# Mutating a nanobody against a Vibrio DUF3024 protein

The target is a DUF3024 domain-containing protein from Vibrio, possibly just one domain of it, and the binder is a 124-residue nanobody.

Target sequence: MSVVNLILHQLEKAAELACHRRNQNLPFEVGTANYAVVEQGVVFMQNHYKMDSNHSDYSSVVAKITYTEHPLYWSLWLRQETQGTETWIPYEYLSGSRTLKEVIEVVVMDPHNSIWFQK

Starting binder: QVQLQESGGGLVQTGGSLRLSCKASGRIGSNYIEAWSRQAPGKQREFVASISGDGSKTYYSGSVKGRFTVSRDNAKETVYLQMNDLKPEDSAVYYCAALRGSFGFIDLEVFAYWGRGTQVTVSS

The two are predicted to dock like this:
């Protein structure tokens, strides 16, 4: 049996804490940070909830973290739309790391305001 | 692996009610958010409702809020969608889906597991 479940579990816990850290200081109009577990990692999304329950809510998928096992390596991807086609591109300031914590801190801090839609 | 199967669809008159069920196989447990979506012919699949893994939180699209209720029975590994005051625009194939993650309104593209769907037809 592989250790894939343990690695993904580590990533899931890190993603949950990352979303919690982001949500502590977000203005309500930016929305909430959320994550979902996918086959090879986690995706991050920003969910926007209207104060009035009669208005439509929406979500934006913004980033994902994927991993390899041999070697263990964490990759950070951003969601990008080009000519009507949505793709994943490497995050230009840190496309990956051997250290999950480094990737997670980038997601939390978003030092270049390019991961989470702020506009 | 999680497999999902919907049931309970059918033909009903405007103003009527139906109850859909989504049964999971593979012991899905309280770790999974479950959601209902629907797709009418020629239209994109749209979010209908979701429920947290323990059933304590629910979320509804604006078009169904107040008329539809999602619930779950984890002992039976089943999620329900109670649909009341049905309208012709509710006619669609209804799909259930499951996701591990934080609860909230979720982009349908990230759901990992989908059922085969059940047809609901509301006649005038």
């Amino acid at each position: 049996m592989s250790v894939v479940n343990l690695i993904l579990h580590q990533l899931e816990k890190a993603a949950e804490l990352a979303c919690h850290r982001r949500n502590q200081n977000l203005p309500f109009e930016v929305g909430t940070a959320n994550y979902a577990v996918v086959e090879q990692g986690v995706v991050f999304m920003q969910n926007h909830y209207k104060m009035d329950s009669n208005h439509s809510d929406y979500s934006s998928v913004v980033a994902k973290i994927t991993y390899t096992e041999h070697p263990l390596y964490w990759s950070l991807w951003l969601r990008q739309e080009t000519q009507g086609t949505e793709t994943w591109i490497p995050y230009e300031y840190l496309s990956g790391s051997r250290t999950l914590k480094e990737v997670i801190e980038v997601v939390v801090m978003d030092p270049h305001n390019s991961i989470w839609f702020q506009k | 692996q999680v497999q999902l199967q919907e049931s309970g669809g059918g033909l009903v008159q405007t103003g009527g009610s139906l109850r859909l069920s989504c049964k999971a196989s593979g012991r899905i447990g309280s770790n999974y958010i479950e959601a209902w979506s629907r797709q009418a012919p020629g239209k994109q699949r749209e979010f209908v409702a979701s429920i947290s893994g323990d059933g304590s939180k629910t979320y509804y699209s604006g078009s169904v809020k107040g008329r539809f209720t999602v619930s779950r029975d984890n002992a039976k590994e089943t999620v329900y969608l109670q649909m009341n005051d049905l309208k012709p625009e509710d006619s669609a194939v209804y799909y259930c889906a499951a996701l591990r993650g934080s609860f909230g309104f979720i982009d349908l593209e990230v759901f990992a597991y989908w059922g085969r769907g059940t047809q609901v037809t509301v006649s005038s």

Residues are numbered sequentially along each chain, not by an antibody scheme. Every structure and every verdict on binding here comes from computation rather than experiment.

The starting binder meets the target's strands mainly through CDR3. Binder R100 forms a salt bridge with E12 on a target helix, while R100 and S102 make backbone hydrogen bonds with target V37 and Y35. Binder L99 and V110 rest against target A36, and binder E109 pairs with target R79. From CDR2, Y59 contacts target Y49 and D57.

Each round mutates the running best and is judged against it.

## Round 1: F103G and F105L

Two CDR3 phenylalanines change together. F103 only grazes target N34, and F105 lightly touches target N47, Y49 and S59.

The pair is predicted to be helpful and becomes the running best. The G103 backbone hydrogen-bonds to target N34, while L105 makes a backbone hydrogen bond to target N47 and nestles against N47, D57, Y58 and S59. Binder Y60 and G62 also gain backbone bonds. Shedding bulky rings may let the loop settle closer, though neither mutation can be credited alone.

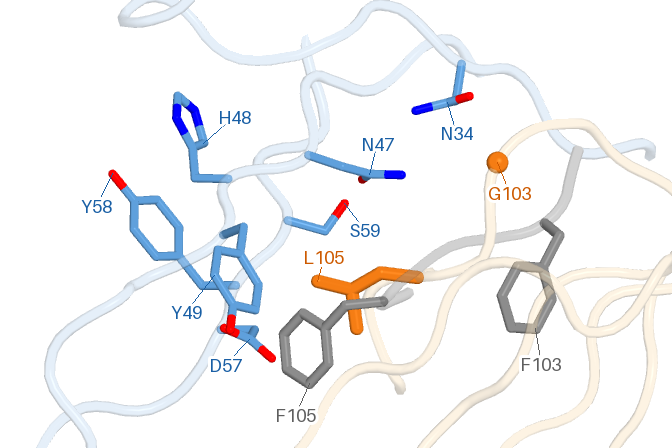
F103G and F105L near target N34, N47, Y49 and S59, with old side chains gray, new ones orange and target residues blue. Dashes in these pictures mark polar contacts in a single prediction; the text counts only contacts that most of the models share.

## Round 2: R100K

Binder R100 touches target E12 and V37, with a salt bridge to the first and a backbone bond to the second.

The calculation strongly disfavors lysine, and no reliable pose emerges. Since the charge is preserved, arginine's reach or its broad guanidinium group may be what matters.

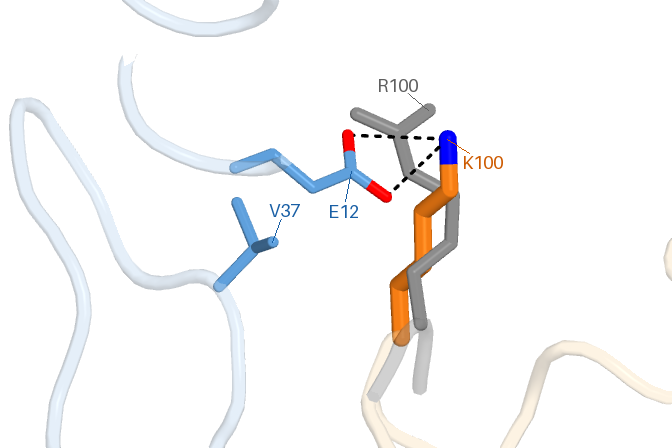
R100K beside target E12 and V37.

## Round 3: G101W and S102L

Binder G101 skims target Y35 and A36. Its neighbor S102 hydrogen-bonds to target N34 and the Y35 backbone.

Together the mutations are predicted to destabilize the complex severely, leaving its arrangement uncertain. Large side chains probably crowd a stretch that runs close to the target strand, but their effects cannot be separated.

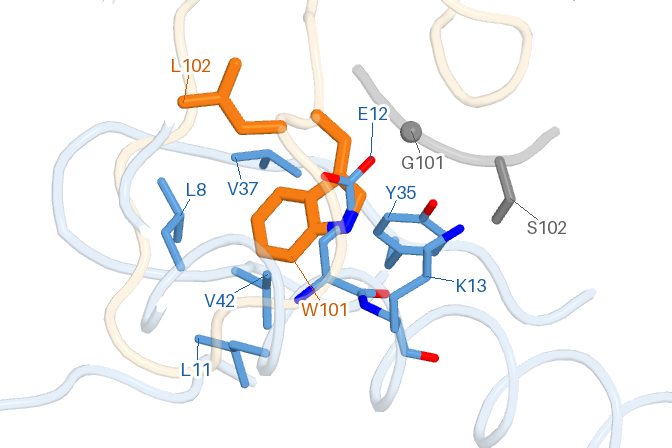
G101W and S102L, laid onto the earlier design's pose, near target E12, Y35 and V37.

## Round 4: S102H

Binder S102, with its bonds to target N34 and Y35, now changes alone.

Histidine is predicted to be very harmful, and the binder cannot be placed with confidence. The ring can form hydrogen bonds, but may be too large to stand in for a small hydroxyl.

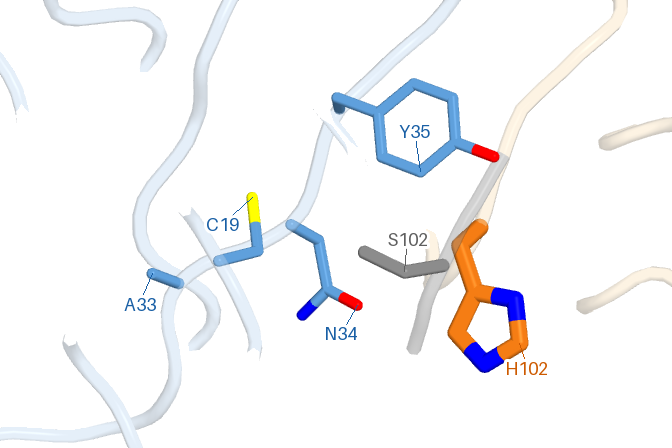
S102H beside target N34 and Y35.

## Round 5: S102T

The same serine, lying against target Y35 and bonded to N34, becomes threonine.

The calculation favors this mutation, which joins the running best. T102 keeps serine's contacts while the pose shifts. The binder's G104 backbone now bonds to target N47 and S59, and L105 meets target M45, while binder Y60 and G62 lose their bonds. Threonine retains the hydroxyl, and its branched shape may favor a strand-like backbone.

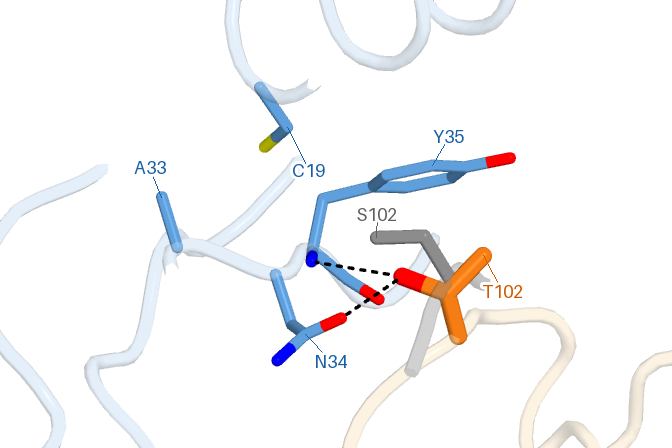
S102T beside target N34 and Y35.

## Round 6: G104V and I106R

Binder G104 bonds through its backbone to target N47 and S59, and I106 just brushes S59.

The pair is predicted to be harmless but brings no gain, so it is not kept. V104 preserves the backbone bonds and leans on target N47, while R106 touches target S59 and bonds to its backbone. Binder V110 leaves target V43, and binder E109 nears the like-charged target E86. Gains and losses may cancel.

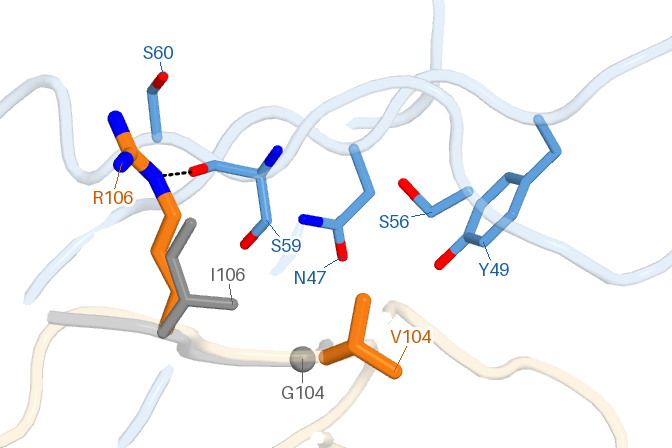
G104V and I106R near target N47 and S59.

## Round 7: R100K

Lysine is now tried in the T102 background, where R100 still pairs with target E12 and bonds to the V37 backbone.

It is predicted to destabilize the complex greatly. K100 keeps both the salt bridge and the backbone bond, so the contacts do not explain the loss. Arginine may simply engage the carboxylate with better geometry.

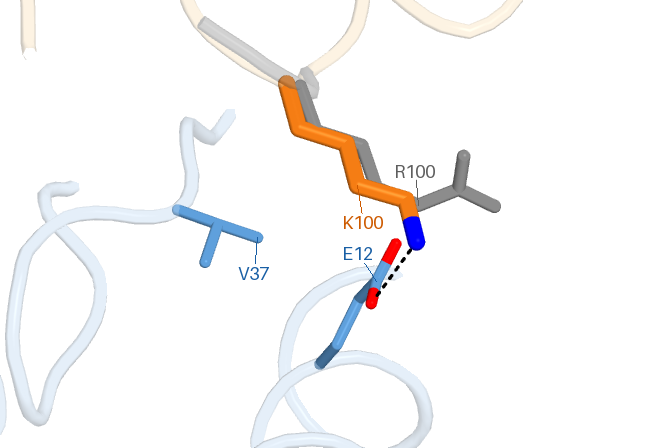
R100K beside target E12 and V37.

## Round 8: L105V

Binder L105 rests against target M45.

Valine is heavily disfavored by the calculation. It still reaches M45, although binder V110 loses target V43. The shorter side chain may fill this hydrophobic spot less completely.

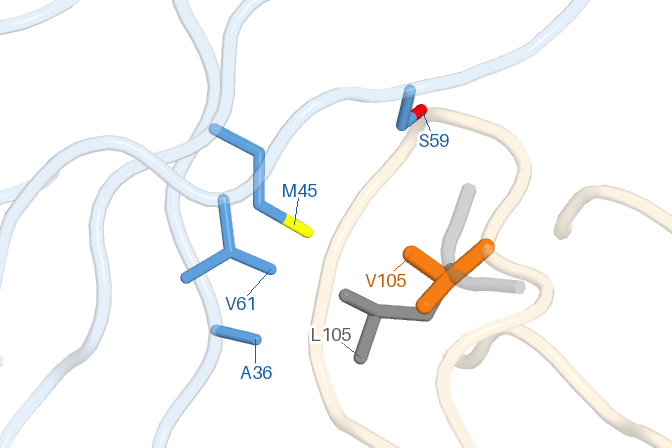
L105V near target A36, M45, S59 and V61.

## Round 9: I33N

In CDR1, I33 makes only glancing contact with target Y35, A36 and M45.

The mutation is predicted to be very harmful, and no dependable pose results. Such light contacts hardly explain this, but a polar amide may suit the hydrophobic surroundings poorly or unsettle the neighboring CDR3.

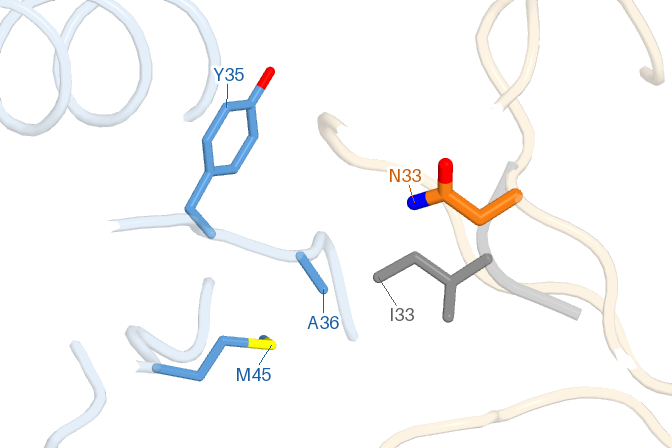
I33N near target Y35, A36 and M45.

## Round 10: T58S

In CDR2, T58 hydrogen-bonds to H55 on a target loop.

Serine is predicted to be harmless, with no real benefit, and the running best keeps threonine. Binder S58 has no persistent target contact, suggesting that this bond contributes little.

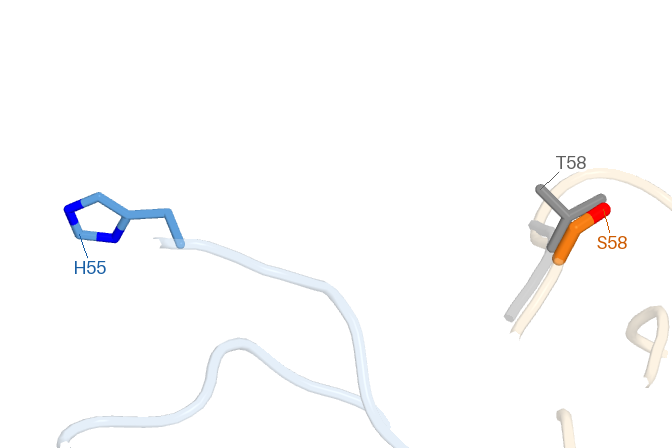
T58S beside target H55.

## Round 11: D107W

Binder D107 forms a salt bridge with target R79, close to the like-charged target E86.

The calculation strongly disfavors tryptophan and finds no convincing pose. Losing the bridge and adding a bulky ring probably outweigh any relief from repulsion.

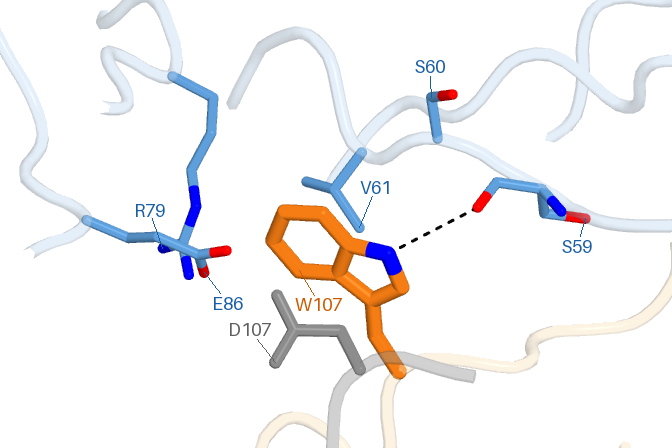
D107W near target V61, R79 and E86.

## Round 12: E109Y

Binder E109 also forms a salt bridge with target R79.

Tyrosine is predicted to destabilize the complex substantially. The pose shifts, with Y109 hydrogen-bonding to target R79 and lying against R79 and E86. A neutral hydrogen bond seems a poor substitute for the charge pair.

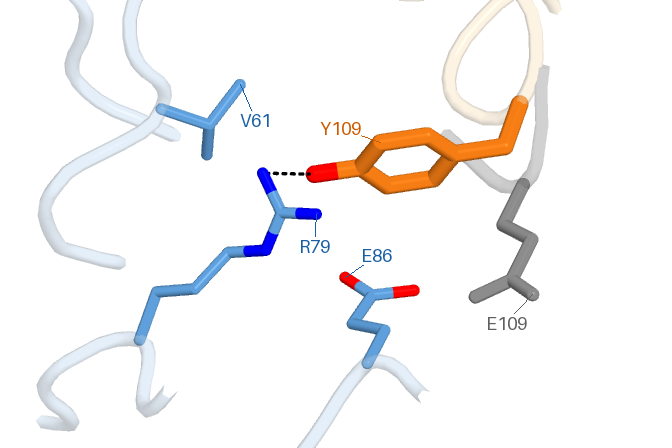
E109Y near target V61, R79 and E86.

## Round 13: Y59Q

Binder Y59, in CDR2, now sits against target S56 and Y58.

Glutamine is predicted to be markedly harmful. It only skims target N47, Y58 and S59, and binder G104 loses its bond to target S59. The broad aromatic ring likely provides packing that a slim amide cannot.

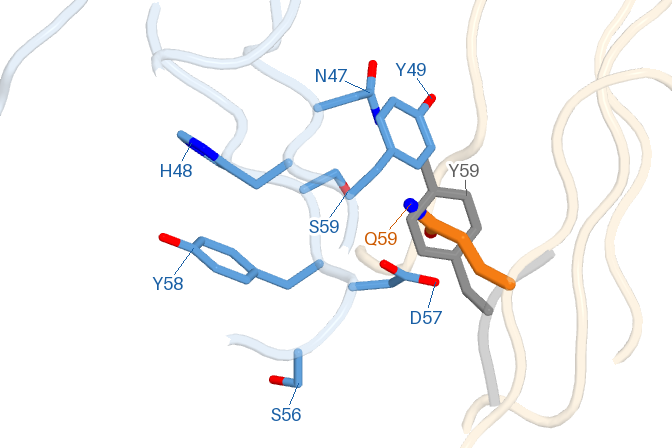
Y59Q near target N47, S56, Y58 and S59.

## Round 14: I106L

Binder I106 has only faint contact with target S59.

Its isomer leucine is sharply disfavored by the calculation. L106 lies against target D57, Y58 and S59, and binder Y60 regains its bonds to target D57, but binder G104 loses its bond to target S59. The new contacts may come at the expense of the loop's fit.

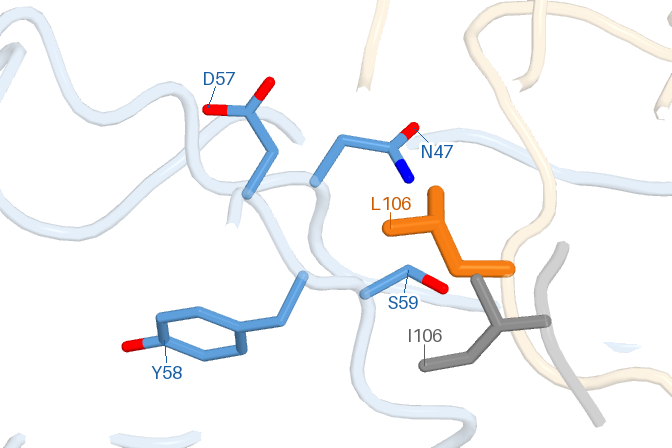
I106L near target D57, Y58 and S59.

## Round 15: E109I

Binder E109, paired with target R79, now becomes an aliphatic residue.

This is predicted to be very harmful. The binder adopts a different pose, in which I109 merely grazes target V61 and W88. As with tyrosine, the missing negative charge is the likely cause.

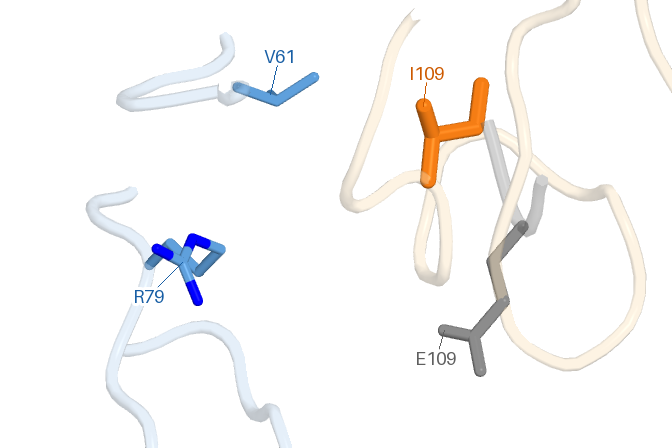
E109I near target V61 and R79.

## Round 16: L99I

Binder L99, near the start of CDR3, rests on target A36.

Isoleucine is predicted to stabilize the complex and enters the running best. I99 touches both target A36 and V37, and its branching may suit this extended stretch of backbone. Binder V110 loses target V43 here too, so that loss alone is a poor explanation for earlier setbacks.

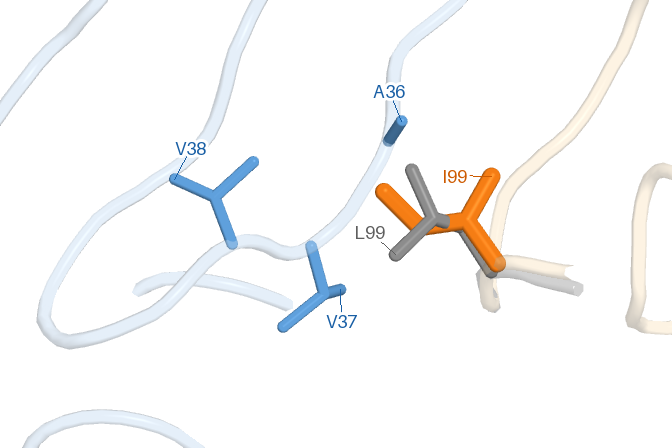
L99I near target A36, V37 and V38.

## Round 17: R100E

This mutation reverses the charge of binder R100, which pairs with target E12 and bonds to the V37 backbone.

The calculation strongly disfavors it and gives no trustworthy pose. Glutamate cannot form the salt bridge and probably repels E12.

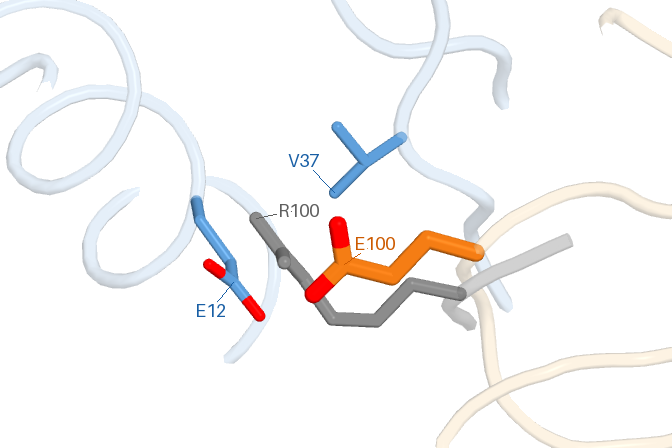
R100E beside target E12 and V37.

## The final design

The best design overall comes from round 16 and carries L99I, S102T, F103G and F105L. It is strongly favored over the start by the calculation, and its predicted interface is confident.

Final binder: QVQLQESGGGLVQTGGSLRLSCKASGRIGSNYIEAWSRQAPGKQREFVASISGDGSKTYYSGSVKGRFTVSRDNAKETVYLQMNDLKPEDSAVYYCAAIRGTGGLIDLEVFAYWGRGTQVTVSS

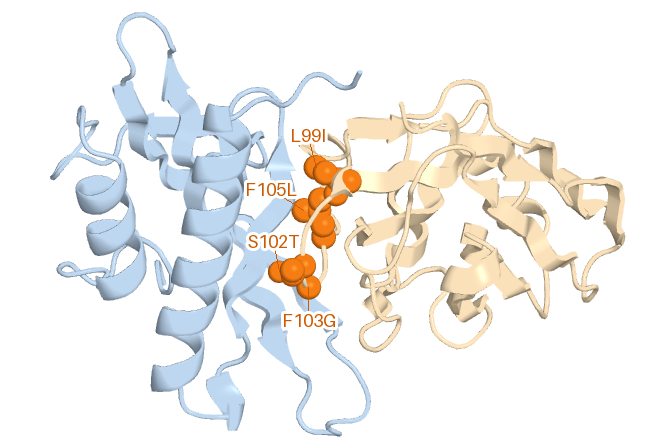
The final complex, with the target pale blue, the binder pale orange and side chains that differ from the start as orange spheres.

## What this target wants from a binder

The predictions favor a CDR3 that follows the target's strands closely, making backbone hydrogen bonds to target N34, Y35, V37, N47 and S59. Along this loop they prefer isoleucine at 99 against target A36 and V37, and threonine's small hydroxyl side chain at 102. Glycine at 103 and leucine at 105 are favored as a pair, with the leucine meeting target M45.

Charge pairs flank this stretch. The calculation wants arginine specifically at binder position 100, facing target E12, and acidic residues at 107 and 109, facing target R79. Outside CDR3, it favors keeping the hydrophobic I33 and aromatic Y59, while position 58 tolerates serine.

The predictions argue against bulk at 102, a shorter side chain at 105 and neutral replacements for the acidic residues. Even conservative mutations such as R100K and I106L are predicted to be very harmful, so neither similar chemistry nor added contact guarantees a better design.